# Shaping a nanobody against a PTS EIIA domain

The starting design is a 112-residue nanobody, modelled with its CDR loops and part of its framework lying across strands and adjoining loops of the target, a PTS EIIA type-1 domain-containing protein from Lactiplantibacillus. None of these binders was made or assayed, so every structure and outcome is a prediction.

Target sequence: MTQTMTKLTIVAPIAGLVQPTTSGVAGFTISPAEGNAVAPVTGTVTEVDAEALRIVIMTREGVQVTVALSQSQLQLGCQPCEALVRVGNYVKAGQVLVAIDLMTLQQLKKPIQVLTTIASMPDNLEMIKTNQDVKVDTPIARLY

Starting nanobody: EVQLVESGGGLVQAGGSLRLSCVASGITLSTSSLAWYRQPPGNERDWVATINSEVIVYADSVKGRFTVSRDNAKNTLYLQMNSLEPEDTATYYCWDYTSRIWGQGTLVTVSS

Predicted starting complex, target first:
Amino acid sequence: MTQTMTKLTIVAPIAGLVQPTTSGVAGFTISPAEGNAVAPVTGTVTEVDAEALRIVIMTREGVQVTVALSQSQLQLGCQPCEALVRVGNYVKAGQVLVAIDLMTLQQLKKPIQVLTTIASMPDNLEMIKTNQDVKVDTPIARLY
Amino acid sequence: EVQLVESGGGLVQAGGSLRLSCVASGITLSTSSLAWYRQPPGNERDWVATINSEVIVYADSVKGRFTVSRDNAKNTLYLQMNSLEPEDTATYYCWDYTSRIWGQGTLVTVSS
């Protein structure tokens, strides 16, 4: 039997409820329960939009992984949200990317989603967990 | 419509150099993420390098030998290949991460 080799494991960038993307694009969303947003993969940060709270990581396998909050800093009016990485940084899975004060966001009634999208070739994304609560750094999906 | 056209392939002796071009239309290279891939004869496509607006990342097998650059005025992506080895023999493709469009490829043959 030919064994399928895992190319890359994508972990939860934040603790919360994992759901499929609404657009059908390869990836998942998390409704955060707690904590900050962390790198879902190990790689080089290739884009940081500190206002949009959008960070792109390129893995050594040539996979582009984007972590984005559903609202920009301007929309949130929120100083506690802070991008903690710069273009060129090498990050490991689980390393904090965005500091998020979820308690302040709850008090302001400004809920966010954390979107993780994956672009690669070949496009063989398998979801390990969906429609359930997960802890940060939990394996959510794998490319093979 | 996104269209990518590779050129510059050919036959080269081991140790030699080639520069490949990828002319893009329908996208703006300065704001896009693009990759070079290669497909050795009888094998799957392998990632070579990726460029976005600020950063270039290389596969370990080509690091130090290959250089990606671009000319925004010509909307053209380049791959400079130095110190070529027979293992670099492949059809080389450029690929756009957003549109997922491939070019037609350009063949590089490195003879020993």

Numbering is sequential along each chain, with no antibody scheme. The binder's CDR2 covers target Thr46, Met58 and Val87, while Ser33 in CDR1 hydrogen-bonds to target Gln64. Binder Tyr37, Trp95 and Trp102 gather around target Met121, and binder Asp60 and Arg100 form salt bridges with target Arg60 and Asp123, respectively. Each mutant is built on, and compared with, the best design so far: the incumbent.

## 1. How does Arg100Asn fare?

It ranks lower and is set aside. In CDR3, arginine pairs with target Asp123, whereas the mutant has no reliable placement. Asparagine, shorter and neutral, cannot supply that salt bridge, which probably explains the decline.

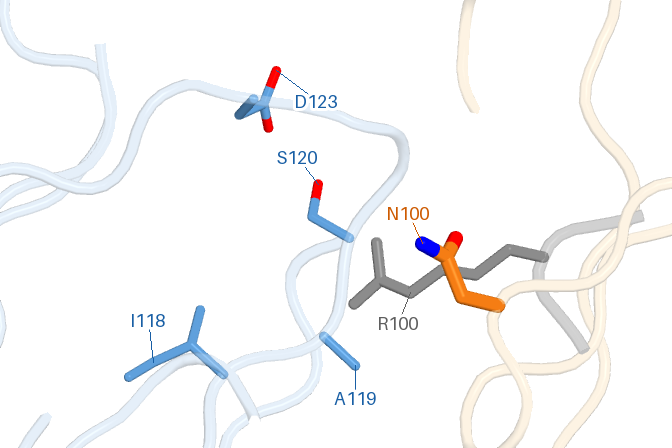
Arg100Asn near target Ser120 and Asp123, with the old side chain gray, the new one orange and target residues blue. In every panel, a dashed line is a polar contact in that particular model; the text counts only contacts that most of the models share.

## 2. What comes of Val55Ile?

The calculation favors it, making it the incumbent. This CDR2 valine rests against target Thr46; isoleucine also reaches target Val87. The added nonpolar contact apparently outweighs losing binder Asn52's hydrogen bond to the target Thr46 side chain.

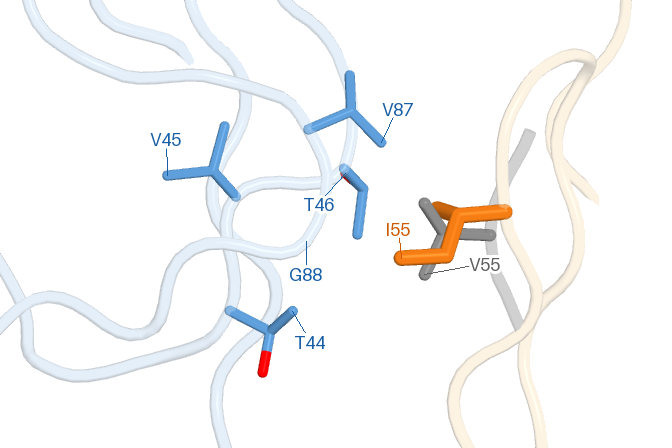
Val55Ile beside target Thr46 and Val87.

## 3. Where does Tyr97Glu rank?

It ranks far lower. In CDR3, tyrosine lies against target Met58 and Gln64 and hydrogen-bonds to the target Gly62 backbone. With glutamate, the binder's position becomes uncertain, perhaps because this uncharged patch offers the carboxylate no partner.

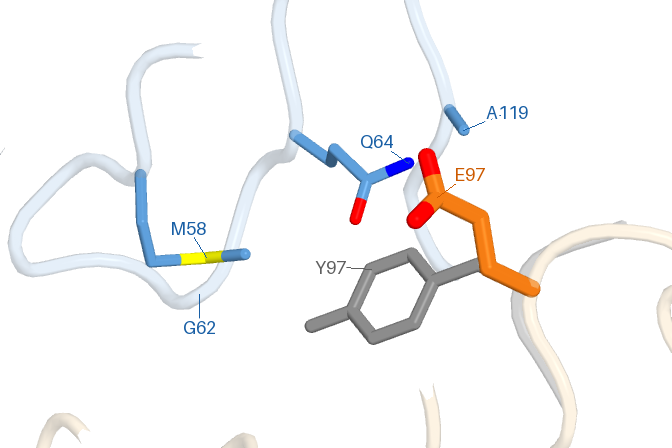
Tyr97Glu overlaid on the earlier pose, near target Met58, Gly62 and Gln64.

## 4. What about Ile55Tyr + Arg100Ser?

The pair is strongly disfavored, and no dependable complex emerges. Isoleucine had touched target Thr46 and Val87, and arginine had engaged target Asp123 and the Ser120 backbone. Crowding by tyrosine or the missing positive charge could each contribute.

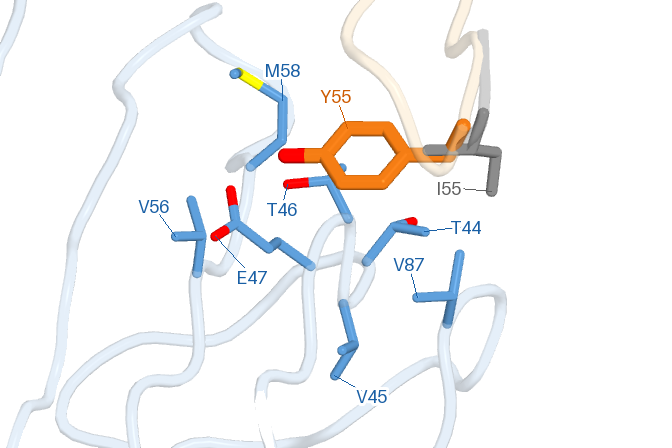
Ile55Tyr overlaid on the earlier pose, near target Thr46 and Val87.

## 5. How does Glu54Tyr + Thr98Arg compare?

This mutant ranks higher and takes over. In CDR2, tyrosine keeps glutamate's contact with target Val87 and adds target Glu47, plausibly offering a broader surface without like-charge repulsion. Neither residue at CDR3 position 98 touches the target consistently, but the substitutions are not tested separately, so neither can claim the gain.

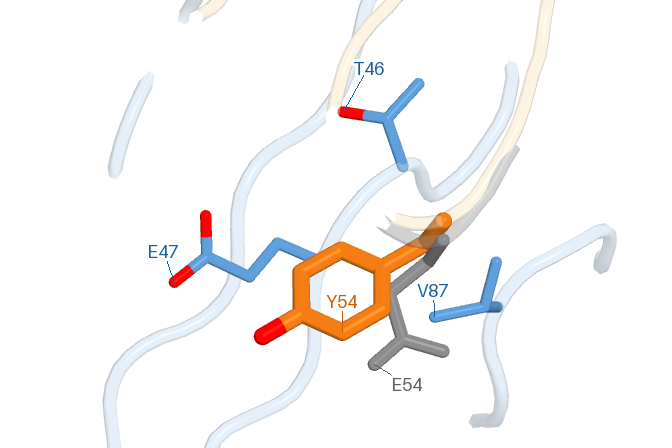
Glu54Tyr beside target Glu47 and Val87.

## 6. What does Val57Thr do?

The calculation disfavors it. This CDR2 valine sits against target Met58, while threonine only grazes Met58 and target Thr46. Binder Arg100 also loses its hydrogen bond to the target Ser120 backbone. Trading a methyl for a hydroxyl likely suits methionine's greasy side chain poorly.

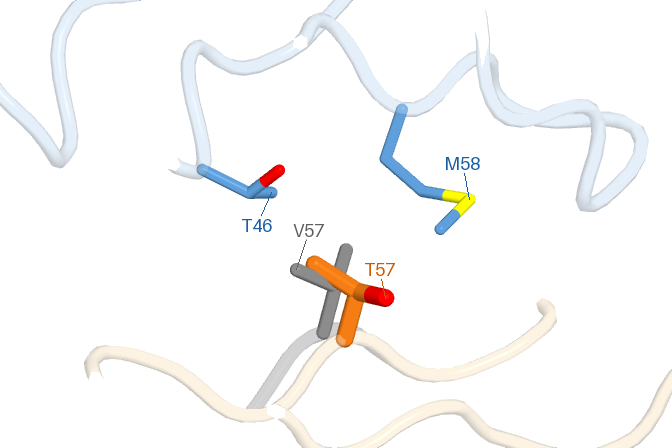
Val57Thr beside target Thr46 and Met58.

## 7. How is Ser33Gly judged?

It falls far down the ranking, with no trustworthy pose. Glycine removes the hydroxyl that bonds to target Gln64 and may loosen CDR1 as well.

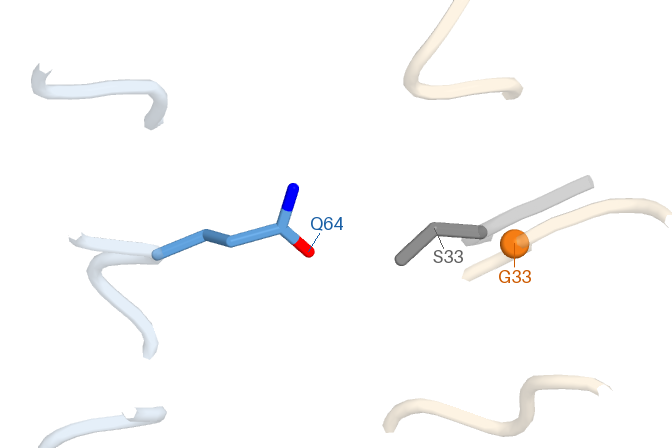
Ser33Gly beside target Gln64.

## 8. What happens with Tyr97Leu?

It ranks higher and becomes the incumbent. Leucine gives up tyrosine's contacts with target Met58 and Gly62, keeps Gln64 and picks up Ala119.

The binder shifts, and its Tyr37 and Thr50 gain hydrogen bonds to the backbones of target Met121 and Gly62, respectively. Binder Trp47 leaves target Arg60, binder Tyr54 leaves target Glu47, and binder Asn52 loses its bond to the target Thr46 backbone. A smaller nonpolar side chain seems to allow a better overall fit.

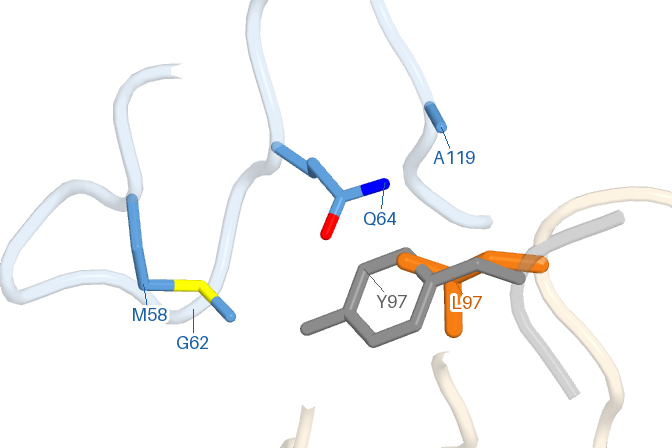
Tyr97Leu among target Met58, Gly62, Gln64 and Ala119.

## 9. Where does Asn52Asp land?

It ranks far lower, without a convincing placement. In CDR2, asparagine now hydrogen-bonds to target Thr46 and Gln64 and touches Met58. Aspartate has a similar shape but adds a charge and cannot donate side-chain hydrogen bonds, which may be costly in this sequence context.

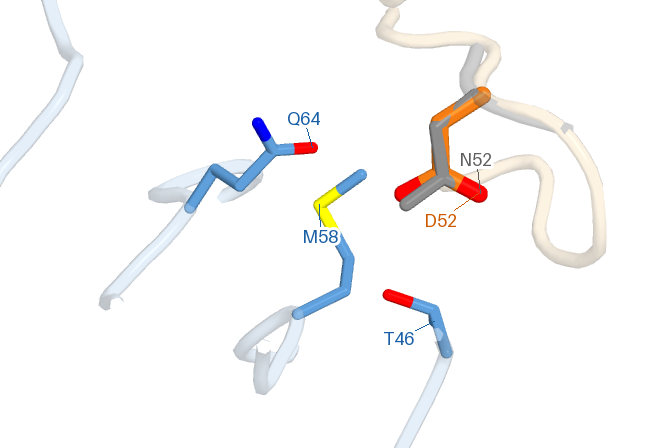
Asn52Asp overlaid on the earlier pose, near target Thr46, Met58 and Gln64.

## 10. What follows from Tyr54Asn + Trp95Thr + Leu97Trp?

The calculation strongly disfavors the trio and settles on no pose. Tyr54 had covered target Thr44, Thr46, Val87 and Gly88; Trp95 had met target Ser120 and Met121; Leu97 had met target Gln64 and Ala119. Removing those rings and enlarging the leucine could all disturb the fit.

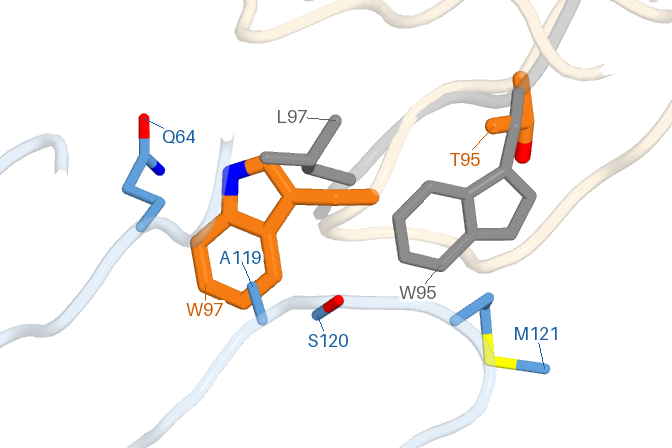
Leu97Trp + Trp95Thr overlaid on the earlier pose, near target Gln64, Ala119 and Met121.

## 11. How does Ser53Arg perform?

It ranks much lower. This CDR2 serine just brushes target Thr46, and arginine makes no lasting contact. So small a contact change does not explain the drop.

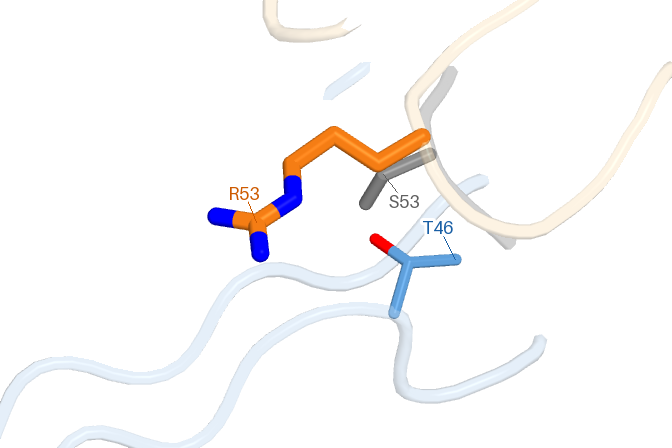
Ser53Arg near target Thr46.

## 12. What about Ser33Gly + Leu97Lys + Arg98Gly?

This mutant is heavily disfavored, and its placement is unclear. It removes serine's bond to target Gln64 and puts a charge where leucine met target Gln64 and Ala119; Arg98 had no persistent contact. Ser33Gly was costly alone, so the other substitutions cannot be judged.

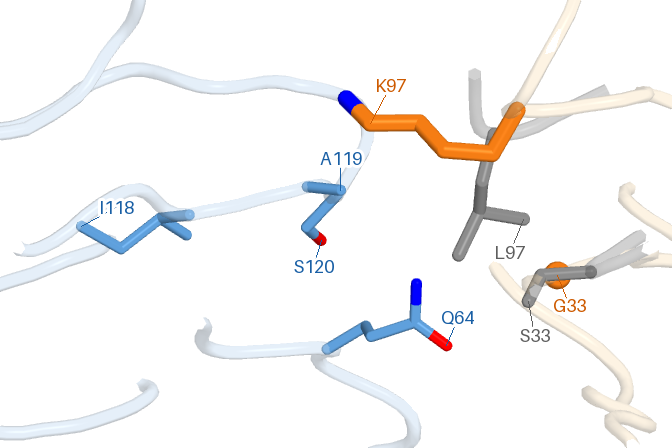
Leu97Lys + Ser33Gly overlaid on the earlier pose, near target Gln64 and Ala119.

## 13. How does Ser33Asp + Ser53Ala + Tyr54Lys fare?

It ranks far below the incumbent and docks unreliably. Charges replace both the hydroxyl bonded to target Gln64 and the ring over target Thr44 and Val87. Either could matter, while Ser53 had only a faint contact to lose.

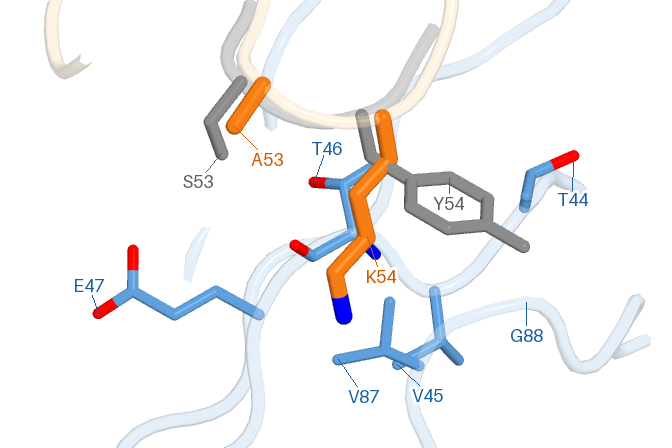
Tyr54Lys + Ser53Ala overlaid on the earlier pose, near target Thr44, Thr46 and Val87.

## 14. What comes of Thr31Gly + Asn52Asp?

The pair ranks much lower, with no clear binding mode. Thr31 in CDR1 had no regular target contact, and glycine there evidently does not offset changing the asparagine bonded to target Thr46 and Gln64.

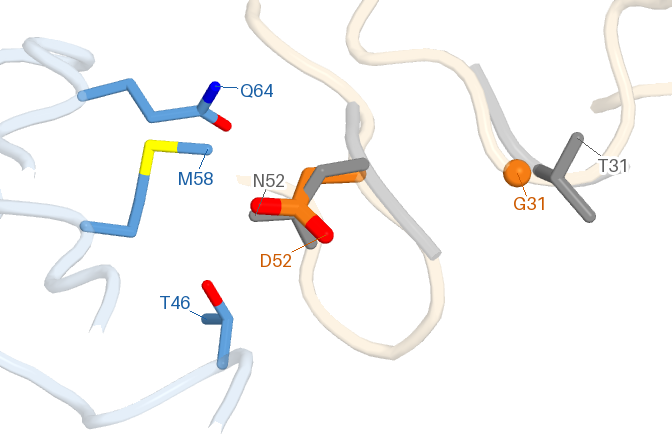
Asn52Asp + Thr31Gly overlaid on the earlier pose, near target Thr46, Met58 and Gln64.

## 15. Where does Ser53Ala + Tyr54Arg + Ile56Thr rank?

The calculation puts it far lower and cannot place it with confidence. CDR2 positions 53 and 56 had little direct contact. Losing the ring over target Thr44 and Val87 is a plausible cause, though it is not isolated.

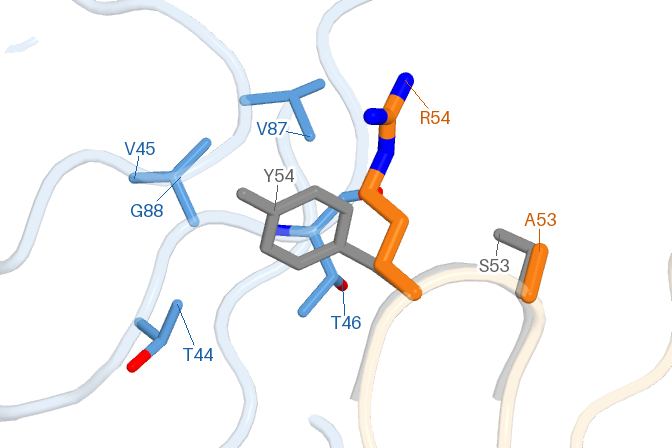
Tyr54Arg + Ser53Ala overlaid on the earlier pose, near target Thr44, Val87 and Gly88.

## 16. What happens with Asn52Asp + Ser53Arg + Ile56Thr?

The combination is favored and becomes the incumbent. Aspartate retains asparagine's hydrogen bonds to target Thr46 and Gln64 and its contact with Met58. Arg53 and Thr56 have no sustained target contact, while binder Arg100 gains a hydrogen bond to the target Ile118 backbone.

Asn52Asp and Ser53Arg each ranked far lower alone. Their neighboring charges may compensate, or Thr56 may alter the loop; the contacts do not settle it.

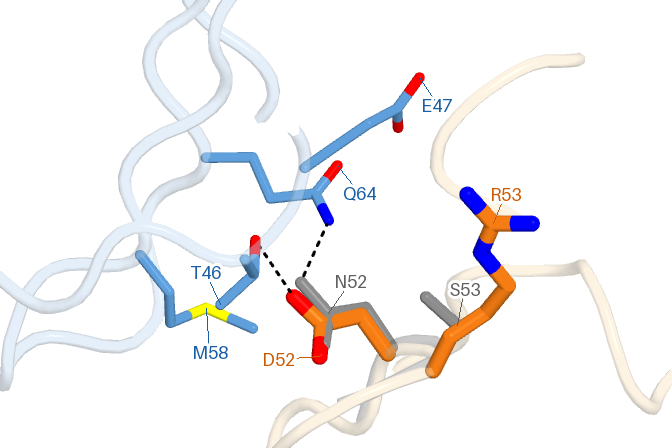
Asn52Asp + Ser53Arg near target Thr46, Met58 and Gln64.

## 17. How is Asp52Tyr judged?

It is strongly disfavored. Aspartate's bonds to target Thr46 and Gln64 disappear as the binder takes a different pose, with tyrosine against target Gln79 and Pro80 and hydrogen-bonded to target Asp101. The ring is probably too bulky for the original site.

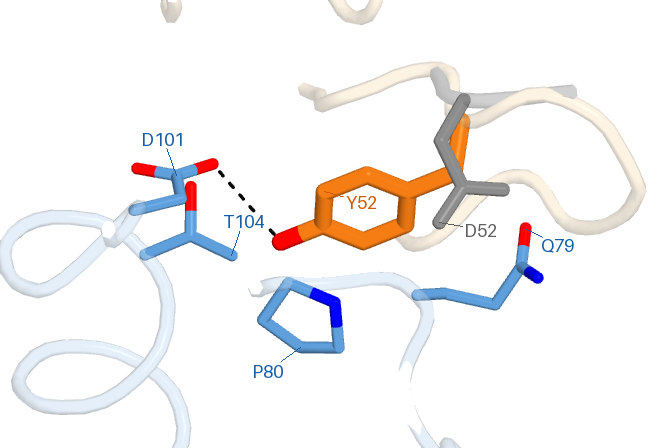
Asp52Tyr near target Gln79, Pro80 and Asp101, with the old binder overlaid on the new pose.

## 18. What does Thr50Arg do?

It ranks far lower. This CDR2 threonine touches target Met58 and bonds to the Gly62 backbone. The mutant sits differently, its arginine bonding to the target Gln79 backbone, touching target Thr104 and forming a salt bridge with target Asp101. The long, charged side chain likely cannot fit where threonine did.

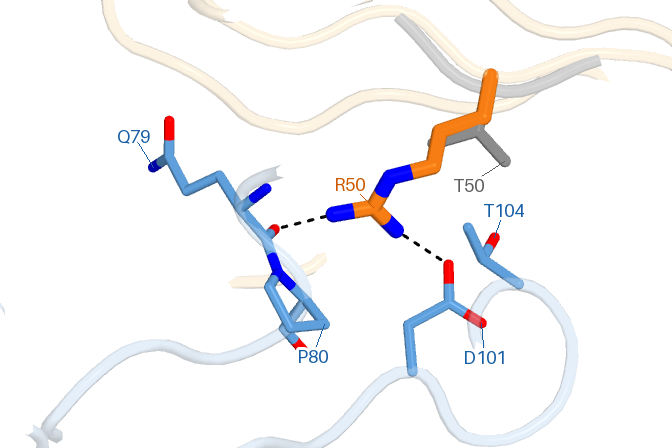
Thr50Arg near target Gln79, Asp101 and Thr104, with the old binder overlaid on the new pose.

## The final design and what the target wants

Mutant 16 is the best overall, ranking far higher than the start with a confidently predicted interface. It carries Asn52Asp + Ser53Arg + Glu54Tyr + Val55Ile + Ile56Thr + Tyr97Leu + Thr98Arg.

Final nanobody: EVQLVESGGGLVQAGGSLRLSCVASGITLSTSSLAWYRQPPGNERDWVATIDRYITVYADSVKGRFTVSRDNAKNTLYLQMNSLEPEDTATYYCWDLRSRIWGQGTLVTVSS

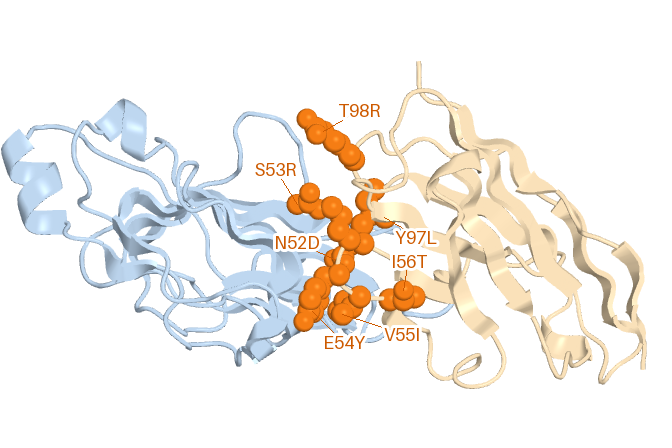
The final complex, with the target pale blue, the binder pale orange and side chains that differ from the start as orange spheres.

The predictions favor nonpolar or aromatic cover for the target's strands and nearby Val87: binder Tyr54 and Ile55 around target Thr44 and Thr46, binder Val57 against target Met58, and binder Leu97 against target Gln64 and Ala119. Binder Tyr37, Trp95 and Trp102 surround target Met121, and binder Trp47 meets target Glu61 and Gly62, though none of these is varied alone.

Small polar side chains are favored at the hydrogen-bonding sites: binder Ser33 for target Gln64, Thr50 for the target Gly62 backbone, and Asp52 for target Thr46 and Gln64. That aspartate is favored only alongside Arg53 and Thr56. The modelled interface also keeps binder Arg100 paired with target Asp123, and the unvaried binder Asp60 with target Arg60.

The calculations argue against bulk at binder positions 50 and 52, glycine at 33, a polar replacement at 57, a charge at 97, and giving up the arginine at 100. Every mutant that removes Tyr54 also ranks far lower, although each carries other substitutions too.